# Side-chain swaps in a nanobody against a viral A-type inclusion protein

The target was the viral A-type inclusion protein from a Saprospiraceae bacterium.

Target sequence: MRITLFLLISFFCSCNEKQKAAEPAQNPLYEEVMAIHDQVMPEMTTIHNLKKDLKALEKPETKDIILAQVKGLNDADEAMMTWMAAFKVPEDKTQEEAYLLLEKEKIKQVSDLMYASMESAKKMIDSLQIQNK

Starting nanobody, numbered sequentially along the chain: QVQLQESGGGLVQAGDSLRLSCAASGRPFRFYTIGWFRQAPGKEREFVAASSWGTNYADSVKGRFTISRNNAKNTVYLQMNSLKPEDTAVYYCVAGFIAAAPLVSPEEEYDYWGQGTQVTVSS

A model of the two together, with the target as the first chain:
Amino acid sequence: MRITLFLLISFFCSCNEKQKAAEPAQNPLYEEVMAIHDQVMPEMTTIHNLKKDLKALEKPETKDIILAQVKGLNDADEAMMTWMAAFKVPEDKTQEEAYLLLEKEKIKQVSDLMYASMESAKKMIDSLQIQNK
Amino acid sequence: QVQLQESGGGLVQAGDSLRLSCAASGRPFRFYTIGWFRQAPGKEREFVAASSWGTNYADSVKGRFTISRNNAKNTVYLQMNSLKPEDTAVYYCVAGFIAAAPLVSPEEEYDYWGQGTQVTVSS
């Protein structure tokens, strides 16, 4: 361990410099975009649980309507994953505001899709549980 | 392209608390599942806790350990209370890009691993 220490010590202060370039953390518009994302992200667990609950209620006569609800939940989950994977603030600062305004609109649409899919699934589960008394 | 650095390990007595920290650099930390695995001497690595769109804990630590994150600082914390000798292990911070699948414990879901920090709990 000590035998290789000089190579390691001299080398790694540089992580701090890369960290400074990673995010425009103090841009108010960036924080508005991330606030929308962060508010809805806990609902990814809700979506997972709703899919699990729907599948547990499946019978031959309800299979198609349950699959449609599960597809809606999967589409909402995938929309969020796709948005996060594609999100990258341009290095050209003159393009940053326009990019963030566009991405704010996109994340609002993802959030709306997620809430709509969850509401639809909850109504279906409530209906099926009444019929299964 | 995510680099992870653990800190906060040490030697404590049973019943004590420790707080582990994991600092990250690279892409926005909020887009990752960040978690902790541990490996006790002579044992396989085991899942401890994870944070992404929710939290998940191994049964052995539920109620005693709390994972939290600070996205502005790109840091994740593991608050470990009521420590027991069986919590003695090297603790690894791990990261994986949030997948469409739910939070899971398999170590192959995590592409990035820190160097580990030793936690020793004496009786």

All structures and binding outcomes here were computed, and none was measured in an assay.

## 1. F31I+W53Y

Predicted affinity after F31I+W53Y turned out far lower than the starting design's. The binder's Phe31, in CDR1, had rested against target Met34, His37, Trp83, Met84 and Phe87. Its Trp53, in CDR2, had covered target Met41, Met44, Thr45 and Met81 and hydrogen-bonded to Thr45. The variant could not be placed reliably, perhaps because the smaller side chains fitted these largely nonpolar patches poorly.

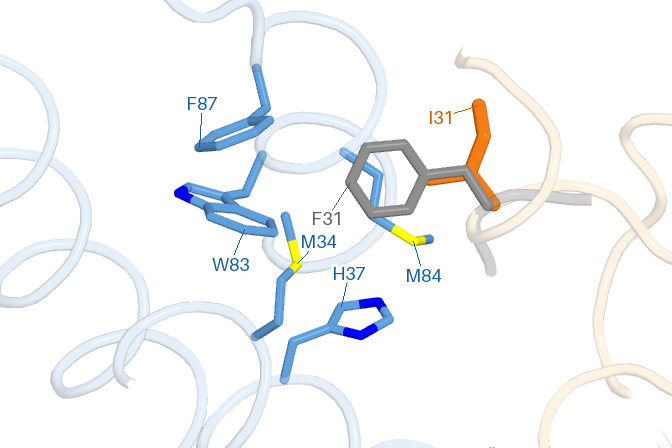
F31I laid onto the earlier pose near target Met34, Trp83 and Phe87, with the old side chain gray, the new one orange and target residues blue. The close-ups each come from a single predicted structure, whose polar contacts are dashed; some don't hold up in repeat predictions, and the text doesn't count them.

## 2. R27K+R30P

With R27K+R30P in place, the binder was predicted to fall far short of the running best. In CDR1, Arg27 had hydrogen-bonded to the target's Met84 backbone, while Arg30 had lain along target Met34 and His37 and formed a salt bridge with Asp38. No dependable pose emerged. Proline cannot form that bridge and restricts the backbone, though the shorter Lys27 may also have contributed.

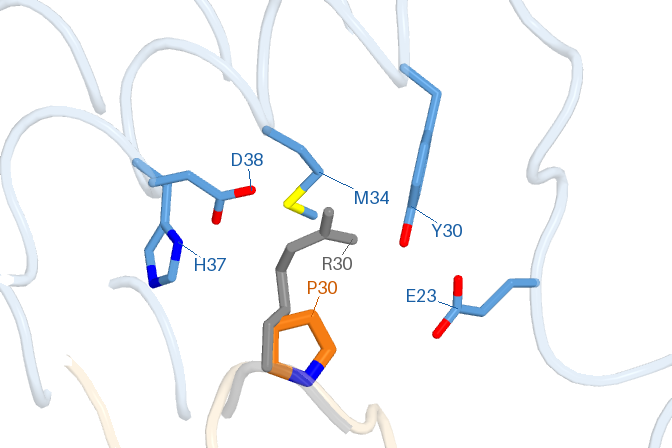
R30P laid onto the earlier pose, near target Met34, His37 and Asp38.

## 3. R30G+W53Y

R30G+W53Y left the running best as by far the better predicted binder. Glycine removed the side chain that had paired with target Asp38, and tyrosine replaced the broad ring beside target Met41 and Met44. The binding position was again uncertain, and neither swap could be blamed separately.

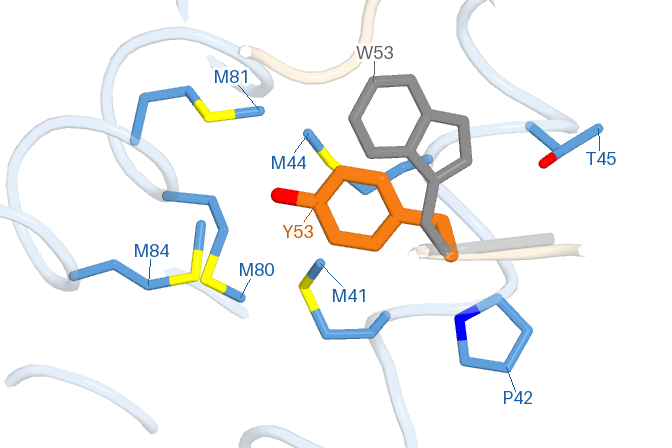
W53Y laid onto the earlier pose, near target Met41, Met44 and Thr45.

## 4. P28N+G54S

Computed affinity after P28N+G54S came out higher, making this variant the running best. In CDR1, Pro28 had only grazed target Glu23 and Tyr30, whereas Asn28 hydrogen-bonded to the target's Phe87 backbone. Position 54, in CDR2, made no lasting contact before or after.

The pose shifted. Binder Arg27 traded its bond to target Met84 for a place against the like-charged Lys88, Arg30 left target His37, and Trp53 reached target Pro42. The new asparagine bond plausibly helped, although it was not tested alone.

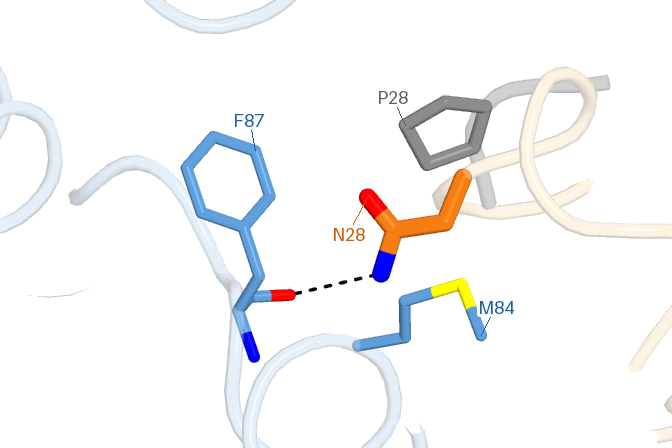
P28N near target Met84 and Phe87, with the old binder laid onto the new pose.

## 5. F97V+A99S

Carrying F97V+A99S, the binder underperformed the running best in the prediction. In CDR3, Phe97 had touched target Met81 and Ala85, but valine kept only Met81 as the pose moved. Ser99 touched Met81 just as alanine had. The shorter reach of valine was therefore the likelier cause.

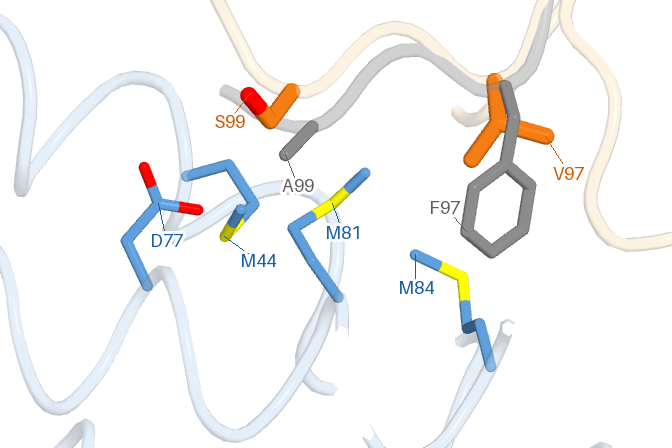
F97V+A99S near target Met81 and Met84, with the old binder laid onto the new pose.

## 6. F97W+A99L

Against F97W+A99L, the running best remained much the stronger predicted binder. Trp97 kept target Ala85 but exchanged Met81 for Met84, and Leu99 touched both methionines. The pose shifted, parting binder Trp53 from target Met44 and Arg27 from target Lys88. The added bulk in CDR3 may have displaced the other loops.

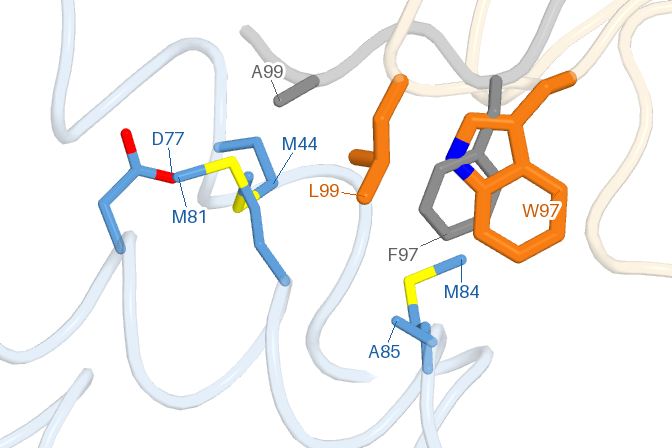
F97W+A99L beside target Met81, Met84 and Ala85.

## 7. F31L+A100Y

Predicted affinity after F31L+A100Y was about unchanged, and the swaps were not kept. Leu31 retained all of phenylalanine's partners, suggesting that this site did not require an aromatic ring. In CDR3, Tyr100 settled against target His48, which alanine had only brushed.

In the shifted pose, binder Arg27 left target Lys88 for Tyr30, Val89 and a salt bridge with Glu96, while Asn28 lost its backbone bond. Gains and losses may have cancelled.

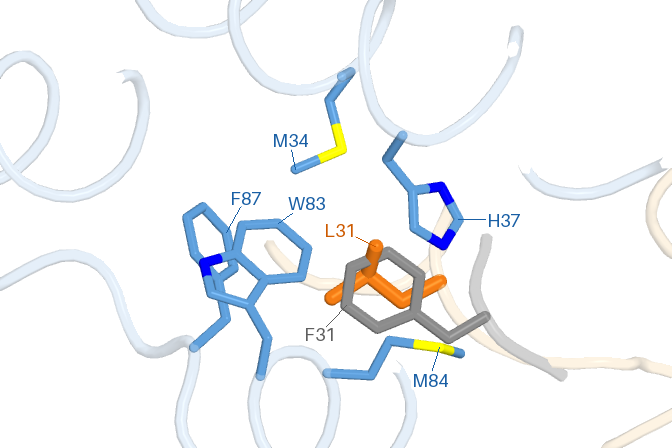
F31L among target Met34, His37, Trp83, Met84 and Phe87.

## 8. N28K+F31Y

With N28K+F31Y, the modelled binder trailed the running best by a wide margin. Lysine replaced the amide that had bonded to the target's Phe87 backbone, adding positive charge in a region near target Lys88. Tyrosine brought a hydroxyl to Phe31's mostly nonpolar site. Either could have hurt, but there was no trustworthy pose to inspect.

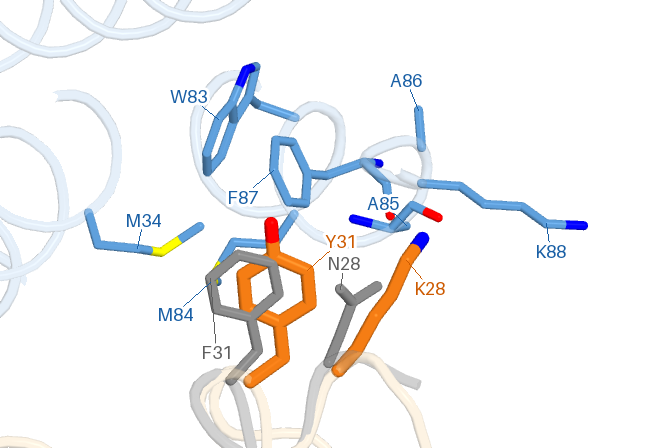
N28K+F31Y laid onto the earlier pose, near target Trp83, Phe87 and Lys88.

## 9. N28L+F97Y

N28L+F97Y left the running best far ahead in predicted binding. Leu28 touched target Phe87 but lost the hydrogen bond. Tyr97 moved from target Met81 to Met84 and bonded to the Ala85 backbone. Binder Arg27 also lost target Lys88, and Trp53 lost target Pro42. The new hydrogen bond apparently did not make up for what was given up.

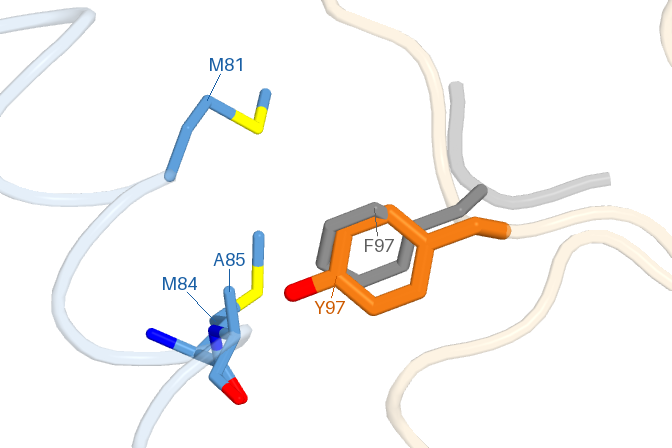
F97Y beside target Met81, Met84 and Ala85.

## 10. R30K+F97K

Computed affinity following R30K+F97K dropped sharply. In the running best, Arg30 formed salt bridges with target Glu31 and Asp38. Lysine kept the charge but lacked arginine's broad, forked tip, while Lys97 put a charge where phenylalanine had met nonpolar target Met81 and Ala85. The complex could not be modelled with confidence, so both explanations stayed tentative.

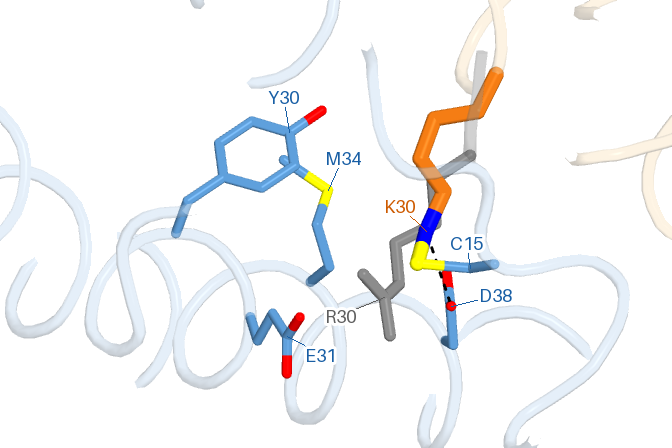
R30K near target Glu31, Met34 and Asp38.

## 11. R30E+F97V

With R30E+F97V in place, the binder was expected to perform far below the running best. Glutamate put a negative charge where arginine had paired with acidic target Glu31 and Asp38, and no convincing pose was found. Val97 had still allowed a pose in variant 5, which pointed to charge repulsion as the likely additional problem.

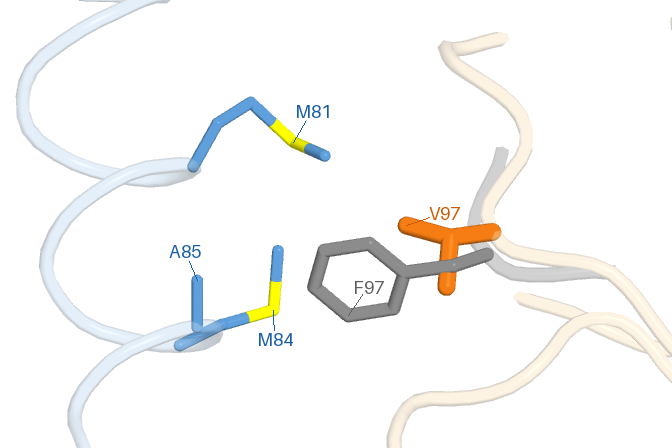
F97V laid onto the earlier pose, near target Met81, Met84 and Ala85.

## 12. W53Q+A99M

Compared with W53Q+A99M, the running best was predicted to bind far better. Trp53 had covered target Met41, Pro42 and Met44 and bonded to Thr45. Glutamine can hydrogen-bond but offers little nonpolar surface, and methionine needs more room than Ala99 had occupied against target Met81. The variant's placement was too uncertain to tell which mattered.

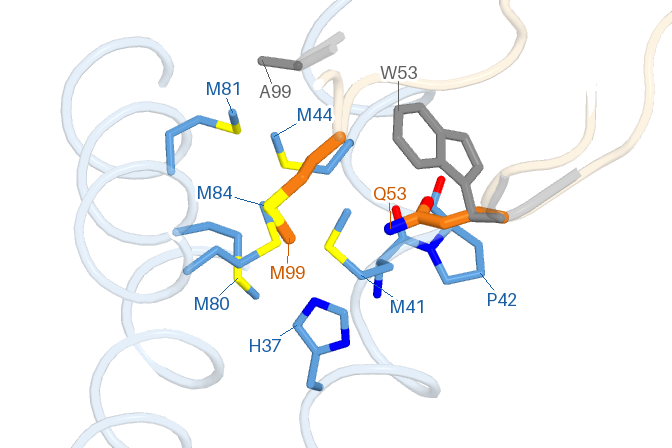
W53Q+A99M laid onto the earlier pose, near target Met41, Met44 and Met81.

## 13. I34M+L103D

Predicted affinity after I34M+L103D rose, and both swaps joined the running best. Neither binder position 34, in CDR1, nor 103, in CDR3, held a steady target contact before or after. The contacts did not explain the gain, though an effect on loop shape was possible.

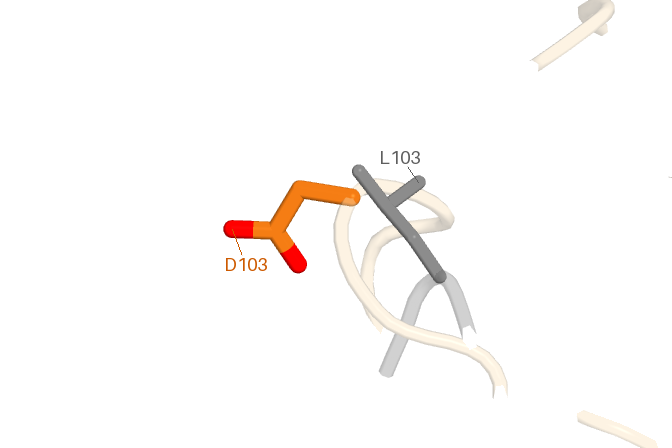
L103D, with no target residue close enough to be drawn.

## 14. A99S+A101V

With A99S+A101V added, the binder was predicted to outperform the running best, and replaced it. Both CDR3 positions loosened their contacts: Ser99 only skimmed target Met81, and Val101 gave up alanine's contact with target His48.

As the pose shifted, binder Arg30 regained a salt bridge with target Glu31, and Ile98 reached target Met41. Trp53 rested on target Thr45 instead of bonding to it and left Pro42, while Phe97 left target Met81. The benefit may have come from this reseating. Ser99 had also appeared in the weaker variant 5, so it did not guarantee a predicted gain.

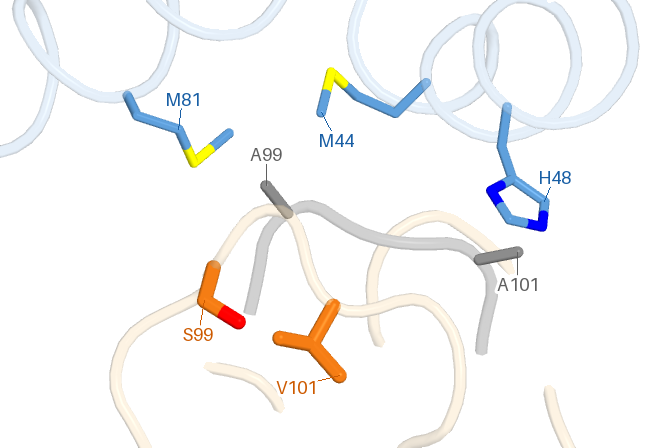
A99S+A101V near target Met44, His48 and Met81.

## 15. N28L+W53F

N28L+W53F left the running best as much the better modelled binder. Leu28 again replaced the bond to the target's Phe87 backbone with simple contact. Phe53 kept target Met44 but exchanged Thr45 for Met41. Binder Arg27 was no longer close to the charge of target Lys88, yet that relief did not rescue the variant. The lost bond and the smaller ring were both plausible causes.

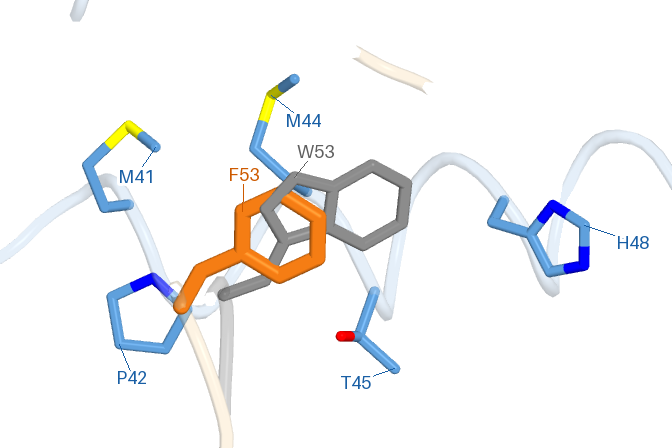
W53F beside target Met41, Met44 and Thr45.

## What the target wanted from a binder

The best design was variant 14, carrying P28N+I34M+G54S+A99S+A101V+L103D. It was predicted to bind far better than the starting nanobody, with a confidently modelled interface.

Final sequence: QVQLQESGGGLVQAGDSLRLSCAASGRNFRFYTMGWFRQAPGKEREFVAASSWSTNYADSVKGRFTISRNNAKNTVYLQMNSLKPEDTAVYYCVAGFISAVPDVSPEEEYDYWGQGTQVTVSS

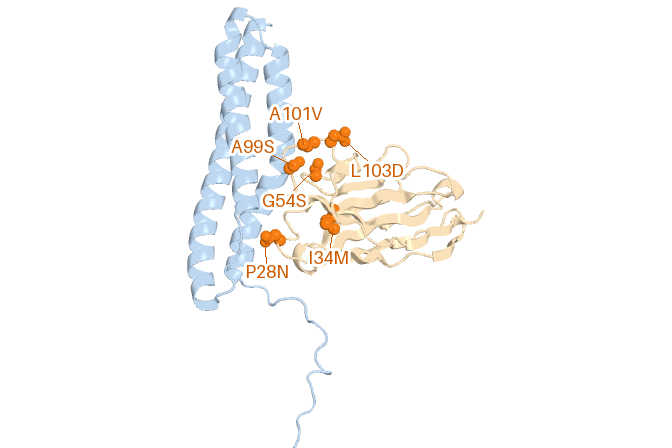
The final complex, with the target pale blue, the binder pale orange and the side chains that differ from the start as orange spheres.

The predictions favored a nonpolar core with polar anchors beside it. Binder position 31 suited phenylalanine, with leucine apparently tolerated, against target Met34, His37, Trp83, Met84 and Phe87. Trp53 covered target Met44 and Thr45. In CDR3, Phe97 met target Met84 and Ala85, Ile98 met Met41 and Met84, and Pro102 met His48. The anchors were binder Arg30, paired with target Glu31 and Asp38, and Asn28, bonded to the target's Phe87 backbone.

Because swaps always came in pairs, the cautions applied to combinations. The predictions disfavored variants that replaced Asn28, Arg30, Trp53 or Phe97, put isoleucine or tyrosine at 31, or placed a bulky residue at 99. They favored keeping that core and its anchors, with a small side chain at 99, while varying the surrounding loop positions.